The target is gamma-interferon-inducible lysosomal thiol reductase from Ditrysia.

Target sequence: MKTLLIVCLIALSYGVLAKNKKADDNKVKIAVYYESLCPDSKKFITTQLAPVWRDFRGLVKVKMVPYGKSTHDKINGNWSFICHHGPDECYGNKIQACVLKDRSLLDTEKMEIVICLMGQASPDKSIDTCLNVVNKASESSKLKRCASGEQGDNLLASYGDKTDSVMRPLGFVPTIIINEVRNSHSTHMTSTYCKLL

Starting nanobody, numbered sequentially along its chain: DVQLVESGGGLVQAGGSLRLSCAASGFNVSDYNVYWGRQAPGKGREWVSGIISIFNAPAYAKSVKGRFTISRDNAKNTLYLQMNNLKPEDTALYYCARGGLNGGGKDYWGQGTQVTVSS

Here is the predicted structure of the unmutated complex.
């Protein structure tokens, strides 16, 4: 089997205006809302998304949003998370959030690390393996500190807010949103929501 | 035994049109990411247009969007590129390519067909 069944829905995004979206106007935008220990997320990212990103890097823009069906609240001034597959998923989500926001990594390196992590048996425990794939072992200590501390908490909460703005709670994981390149004369964007069946 | 054979190139004046064809064998064009690239003399390869298999969706480089249309005929196992309003900067060797299998593999590409746009 080479292709998963994907069911897509079309939605209009109201209130979204084209402000300074210069560099990405012509690319197909693919947003992936996922969680680090979800088997369906792992399967989609490694078998479907990775070939698209590698084959069409000049024509697509991919945005990875680790959070999924998690919840977050502030308790005594600190973020508290409940992740769909338990606390190890929370750490797995945070390590990926830290990778995605690491200014020392190229966008291509961030994507290869995330694809690598989601291909491992334990994404939450595989950061060193996947940093080696892009020859970035030197980032290990910084990323682990981020994922275990306040920075990782704030990053994951921010991804949670982004996920909740799509749907609260998220109805299926992974949720894939495909936005067409915005017409310069339109104030609306057409979004296609897909789920893996 | 994967083979991609491009045709339909030629010399055309600016503003003209050409339709390129890519006959595929050894695989079904419906099952893979397929795309057109081009290479001008002394430059690297540039993505032009592709069909993203899992979404069955076309994608275009900014320089060709609105002028070029990608399509495929699954019964003939053929990928097409309709090129309209051609410009001298579209002059290049145009090739079609197939991406790797899901989860990996190597790209396959043809030898290409020359498009020359005179000003």
């Amino acid at each position: 089997m080479k292709t998963l069944l994907i069911v897509c829905l079309i939605a209009l995004s109201y209130g979204v205006l084209a402000k300074n979206k210069k560099a990405d106007d012509n690319k197909v935008k693919i947003a992936v809302y996922y969680e680090s220990l979800c088997p369906d997320s792992k399967k989609f990212i490694t078998t479907q998304l990775a070939p698209v990103w590698r084959d069409f890097r000049g024509l697509v823009k991919v945005k990875m949003v680790p959070y999924g069906k998690s919840t977050h609240d502030k308790i005594n001034g600190n973020w508290s998370f409940i992740c769909h597959h338990g606390p190890d998923e929370c750490y797995g989500n945070k390590i990926q959030a830290c990778v995605l926001k690491d200014r020392s990594l190229l966008d291509t390196e961030k994507m290869e690390i995330v694809i690598c992590l989601m291909g491992q048996a334990s994404p939450d425990k595989s950061i060193d393996t996947c940093l080696n794939v892009v020859n970035k072992a030197s980032e290990s200590s910084k990323l682990k500190r981020c994922a275990s501390g306040e920075q990782g908490d704030n990053l994951l909460a921010s991804y949670g807010d982004k996920t909740d703005s799509v749907m609260r709670p998220l109805g299926f994981v992974p949720t894939i949103i495909i936005n067409e390149v915005r017409n310069s004369h339109s104030t609306h964007m057409t979004s296609t929501y897909c789920k893996l069946l | 035994d994967v083979q991609l054979v491009e045709s339909g190139g030629g010399l055309v004046q600016a503003g003209g049109s050409l339709r390129l064809s890519c006959a595929a064998s050894g695989f079904n064009v419906s099952d893979y990411n397929v795309y057109w690239g081009r290479q001008a003399p002394g430059k690297g390869r540039e993505w032009v247009s592709g069909i993203i298999s899992i979404f069955n969706a076309p994608a275009y480089a900014k320089s060709v969007k609105g002028r070029f249309t990608i399509s495929r005929d699954n019964a003939k196992n053929t990928l097409y590129l309709q090129m309209n309003n051609l410009k001298p900067e579209d002059t290049a060797l145009y090739y079609c390519a197939r991406g790797g299998l899901n989860g990996g593999g190597k790209d396959y590409w043809g030898q290409g067909t020359q498009v020359t746009v005179s000003s």

All structures here, and all effects of substitutions on binding, are computed rather than measured.

## Candidate 1: position 99

The starting nanobody is the template. This candidate has tyrosine in place of its Gly99, a CDR3 residue that grazes target Asp55. It ranks lower, and no binding pose is reliably predicted. There may be too little room for an aromatic ring.

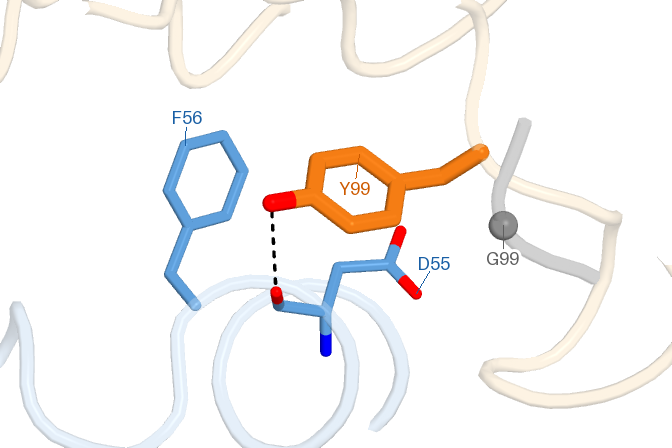
Tyrosine (orange) in place of Gly99 (gray), with target Asp55 and Phe56 (blue). Only one of the repeated predictions is pictured each time, with dashes for its possible hydrogen bonds; only those that persist from model to model count as bonds in the text.

## Candidate 2: position 52

Valine stands in place of Ile52, which reaches from CDR2 to target Val28, Val52 and Phe56. The candidate ranks far lower, and its placement is uncertain. Valine is only one carbon smaller, suggesting that this hydrophobic patch needs to be closely filled.

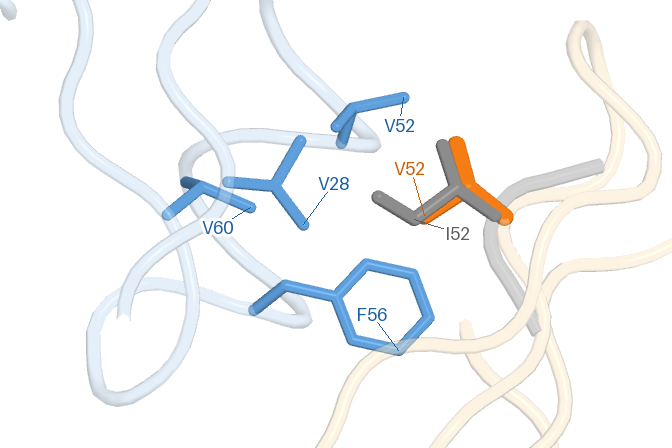
Valine in place of Ile52, overlaid on the template's pose, with target Val28, Val52, Phe56 and Val60.

## Candidate 3: position 50

Gly50 in CDR2 lightly contacts target Phe56 and Leu59. With alanine in its place, the design ranks far lower and has no dependable pose. Even a methyl group may crowd this spot.

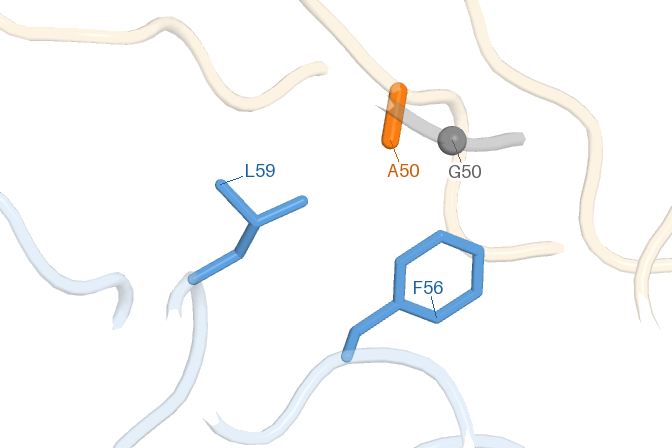
Alanine in place of Gly50, with target Phe56 and Leu59.

## Candidate 4: positions 51 and 99

This candidate combines aspartate in place of Ile51 with glutamine in place of Gly99; the old residues skim target Phe56 and Asp55, respectively. It ranks far lower, with no trustworthy pose. A charge at 51 could disturb CDR2, or bulk at 99 could obstruct binding, but the effects cannot be separated.

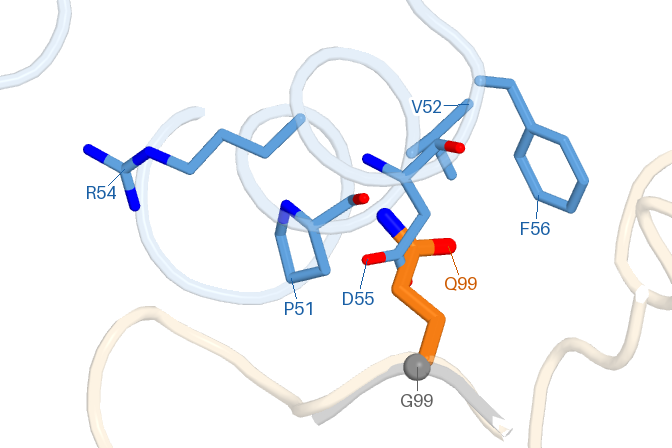
Glutamine in place of Gly99, overlaid on the template's pose, with target residues including Asp55 and Phe56.

## Candidate 5: position 50

Next comes valine in place of Gly50, again beside target Phe56 and Leu59. The design ranks far lower and cannot be placed reliably. Together with alanine, this suggests that the position has no room for a side chain.

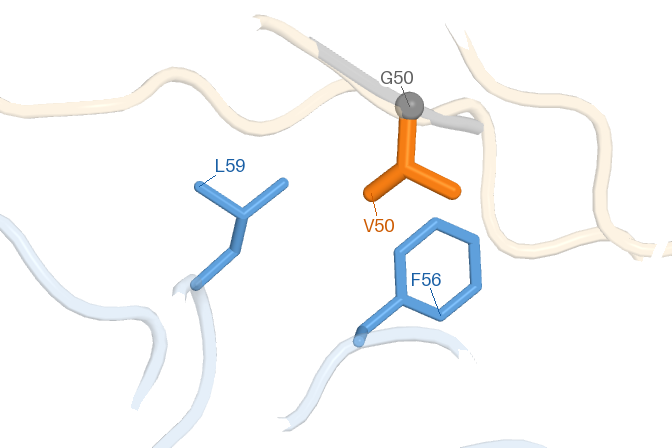
Valine in place of Gly50, overlaid on the template's pose, with target Phe56 and Leu59.

## Candidate 6: position 57

Isoleucine goes in place of Ala57, a CDR2 residue with no consistent target contact. The candidate ranks higher and becomes the template. Ile57 rests against target Val28 and Ile178, while binder Phe55 gains contact with target Cys194. The longer side chain probably covers nonpolar surface beyond alanine's reach.

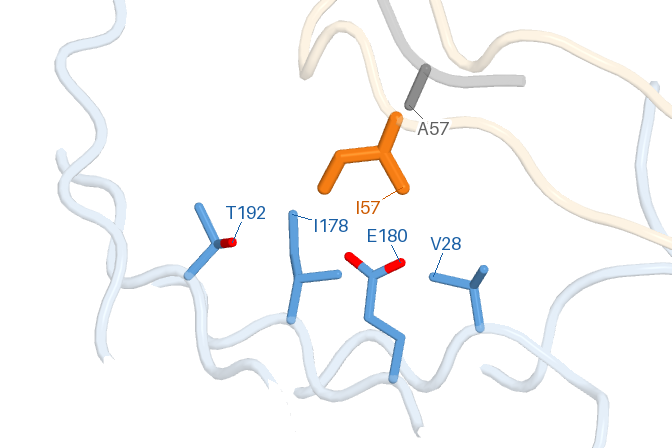
Isoleucine in place of Ala57, with target Val28, Ile178, Glu180 and Thr192.

## Candidate 7: position 57

Asparagine in place of Ile57 alters the residue that now meets target Val28 and Ile178. This design ranks far lower, and its pose is unresolved. The size is similar, but the amide would likely give up water without finding hydrogen-bond partners on those side chains.

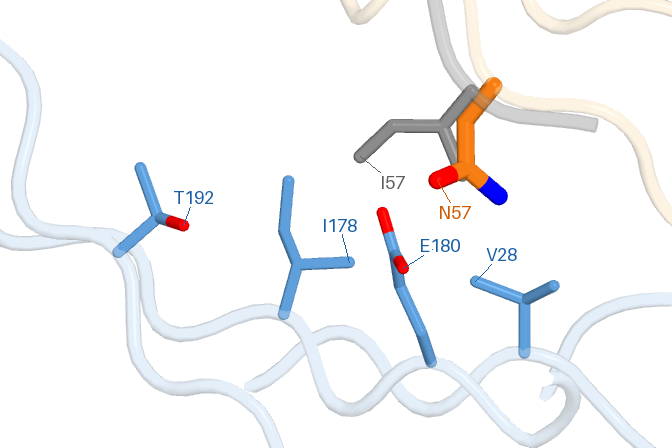
Asparagine in place of Ile57, with target Val28, Ile178, Glu180 and Thr192.

## Candidate 8: position 103

Gly103 in CDR3 brushes target Pro51, Arg54 and Asp55. Tyrosine in its place leaves the rank about the same and is not kept. The ring finds no lasting contact, and binder Asn102 loses a backbone hydrogen bond to target Arg54. The side chain may simply face solvent.

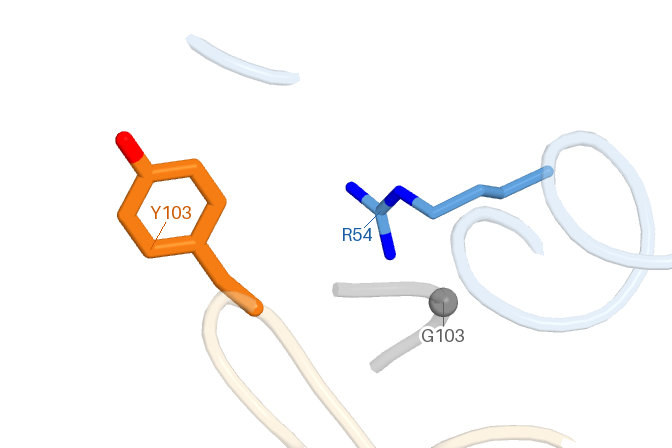
Tyrosine in place of Gly103, with the template overlaid on the new pose beside target Arg54.

## Candidate 9: positions 99 and 102

Arginine in place of Gly99 accompanies glycine in place of Asn102. In the template, Gly99 grazes target Asp55 and Asn102 has its backbone hydrogen bond to target Arg54. The pair ranks lower. Arg99 lies against Asp55, and binder Asp107 no longer sits near that like charge, but Gly102 makes no regular contact. Every replacement of Gly99 so far belongs to a lower-ranked design, hinting that smallness matters more here than complementary charge, although arginine's effect is not isolated.

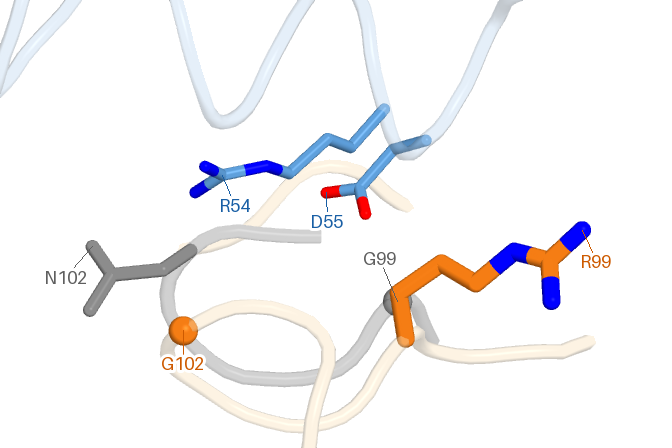
Arginine in place of Gly99 and glycine in place of Asn102, with the template overlaid on the new pose beside target Arg54 and Asp55.

## Candidate 10: positions 101 and 102

Glycine in place of Asn102, the partner of target Arg54, now accompanies glycine in place of Leu101, which has no persistent contact. Ranking higher, this candidate becomes the template. Gly101 forms a backbone hydrogen bond to target Asp55, while Gly102 only brushes Arg54. A more flexible CDR3 may bring its backbone closer to the carboxylate, though neither substitution can be credited alone.

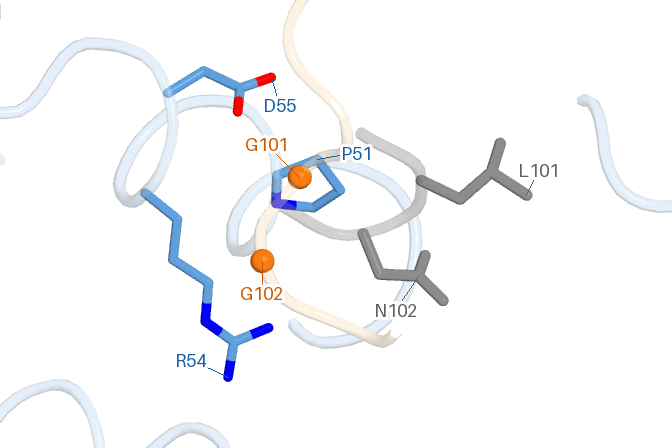
Glycines in place of Leu101 and Asn102, with the previous template overlaid on the new pose beside target Pro51, Arg54 and Asp55.

## Candidate 11: position 107

Glutamate is put in place of Asp107, a CDR3 residue near the like charge of target Asp55. The rank is essentially unchanged, so the template stays. Glu107 has no stable target contact. Because the negative charge remains, any relief from repulsion may be small.

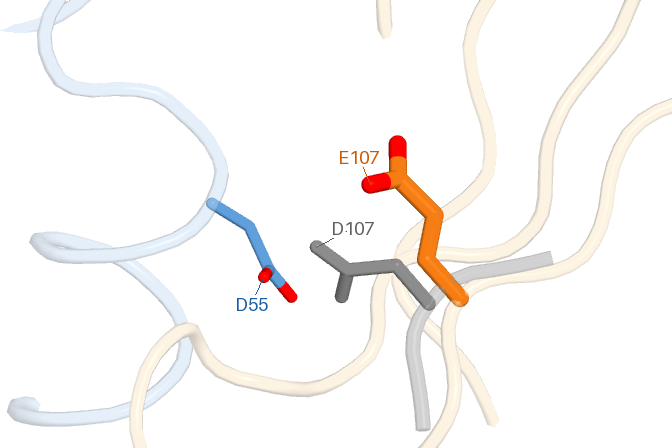
Glutamate in place of Asp107, with target Asp55.

## Candidate 12: positions 35 and 57

This design has proline in place of Tyr35 in CDR1 and valine in place of Ile57; the old residues contact target Phe56 and Ile178, respectively. It ranks about level with the template and is not carried forward. Pro35 still meets Phe56, and Val57 touches target Val28 and Ile178. Binder Lys65 gains a hydrogen bond to the backbone of target Asn26, while binder Trp47 leaves target Gly58. Both positions appear to tolerate smaller nonpolar residues, though opposing effects could cancel.

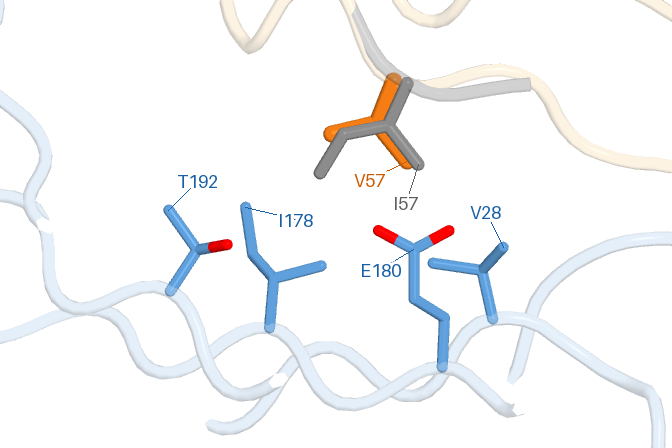
Valine in place of Ile57, with target Val28, Ile178, Glu180 and Thr192.

## Candidate 13: position 54

Tryptophan in place of Ile54 enlarges a CDR2 residue that lies against target Gln48 and Val52. The candidate ranks lower. Trp54 keeps both contacts, adds target Ile6 and Phe44, and hydrogen-bonds to the Gln48 backbone. These contacts do not explain the outcome; accommodating the large ring may carry a cost.

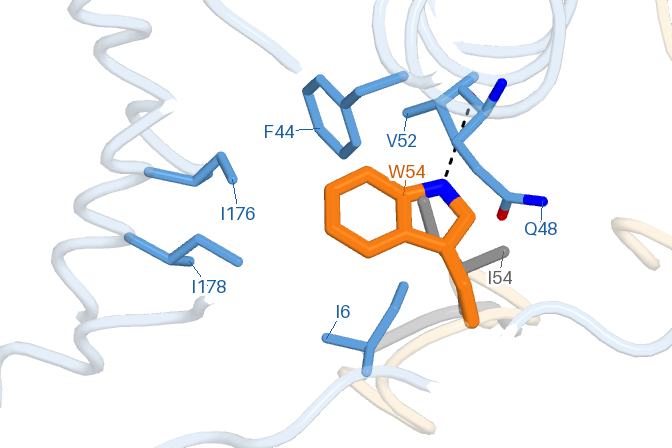
Tryptophan in place of Ile54, with target residues including Ile6, Phe44, Gln48 and Val52.

## Candidate 14: position 103

Lysine stands in place of Gly103, which now just reaches target Arg54. The two designs rank about equally, and glycine stays. Lys103 lies along Arg54, and the bond from binder Lys65 to target Asn26 appears again. As with tyrosine, the position seems too peripheral to matter much.

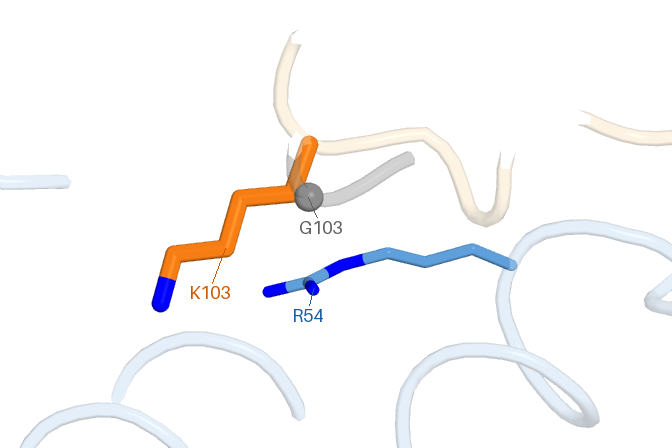
Lysine in place of Gly103, with target Arg54.

## Candidate 15: positions 54 and 57

Histidine in place of Ile54 joins asparagine in place of Ile57. The first isoleucine contacts target Gln48 and Val52, the second target Ile178. The result ranks far lower, with no convincing pose. Asparagine alone caused a large fall earlier and may suffice here, so histidine's share is unknown.

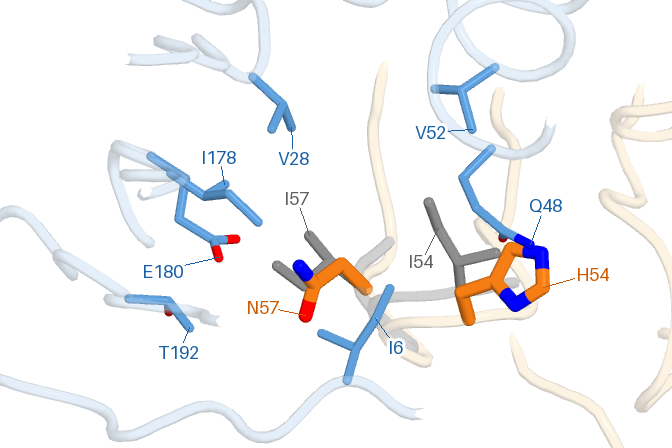
Histidine in place of Ile54 and asparagine in place of Ile57, overlaid on the template's pose, with target residues including Val28, Gln48, Val52 and Ile178.

## Candidate 16: position 35

Leucine goes in place of Tyr35, which leans on target Phe56. This candidate ranks higher, and the substitution is kept. Leu35 retains the Phe56 contact, and binder Lys65 bonds to the backbone of target Asn26. Binder Trp47, Ile52 and Ala59 lose contact with target Gly58, Val60 and Leu59, respectively. The Lys65 bond also occurs in candidates of unchanged rank, so a better fit of leucine beside Phe56 is the likelier reason.

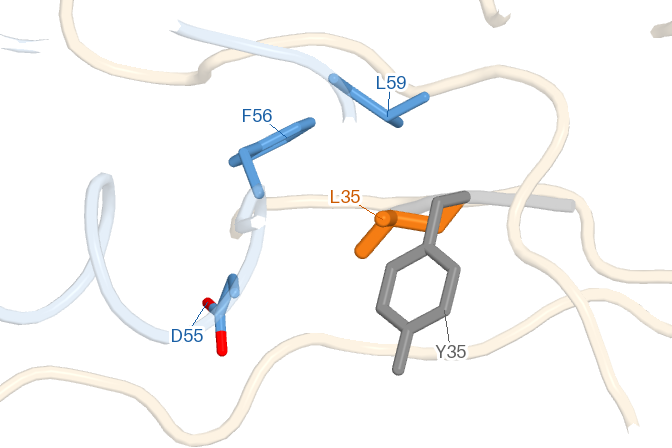
Leucine in place of Tyr35, with target Asp55, Phe56 and Leu59.

## What the target wants

The best design carries Leu35, Ile57, Gly101 and Gly102. It ranks far higher than the start, and its interface is confidently predicted.

Final sequence: DVQLVESGGGLVQAGGSLRLSCAASGFNVSDYNVLWGRQAPGKGREWVSGIISIFNIPAYAKSVKGRFTISRDNAKNTLYLQMNNLKPEDTALYYCARGGGGGGGKDYWGQGTQVTVSS

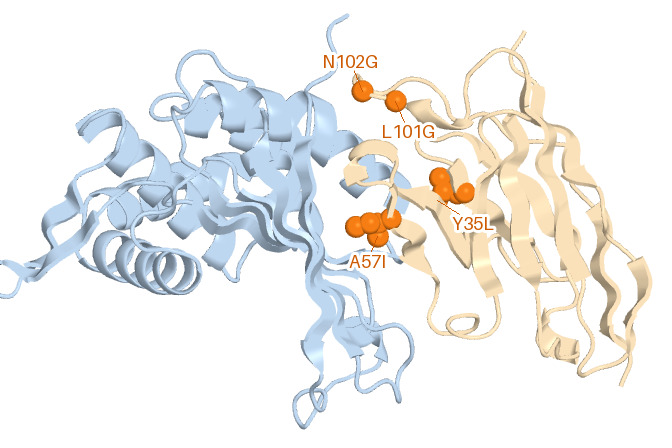
The final complex, with the target pale blue, the binder pale orange and side chains that differ from the start as orange spheres.

The predictions favor a hydrophobic CDR2. Binder Ile52 covers target Val52 and Phe56, Ile54 meets target Ile6, Gln48 and Val52, and Phe55 sits among target Ile30, Phe44, Ile176, Ile178 and Cys194. Position 57 suits a branched nonpolar residue against target Ile178. In CDR1, leucine is preferred to tyrosine at 35, beside target Phe56.

Hydrogen bonds surround this core. In the final model, target Asp55 pairs with binder Asn33 and the CDR3 backbone, now at Gly100, while binder Lys65 reaches the backbone of target Asn26 and Val181. Glycine is favored at binder positions 50 and 99, and at 101 and 102 as a pair, whereas the substitutions tried at 103 and 107 matter little.

For predicted affinity, the changes to avoid are a side chain at 50 or 99, a shorter one at 52, tryptophan at 54 and a polar residue such as asparagine at 57.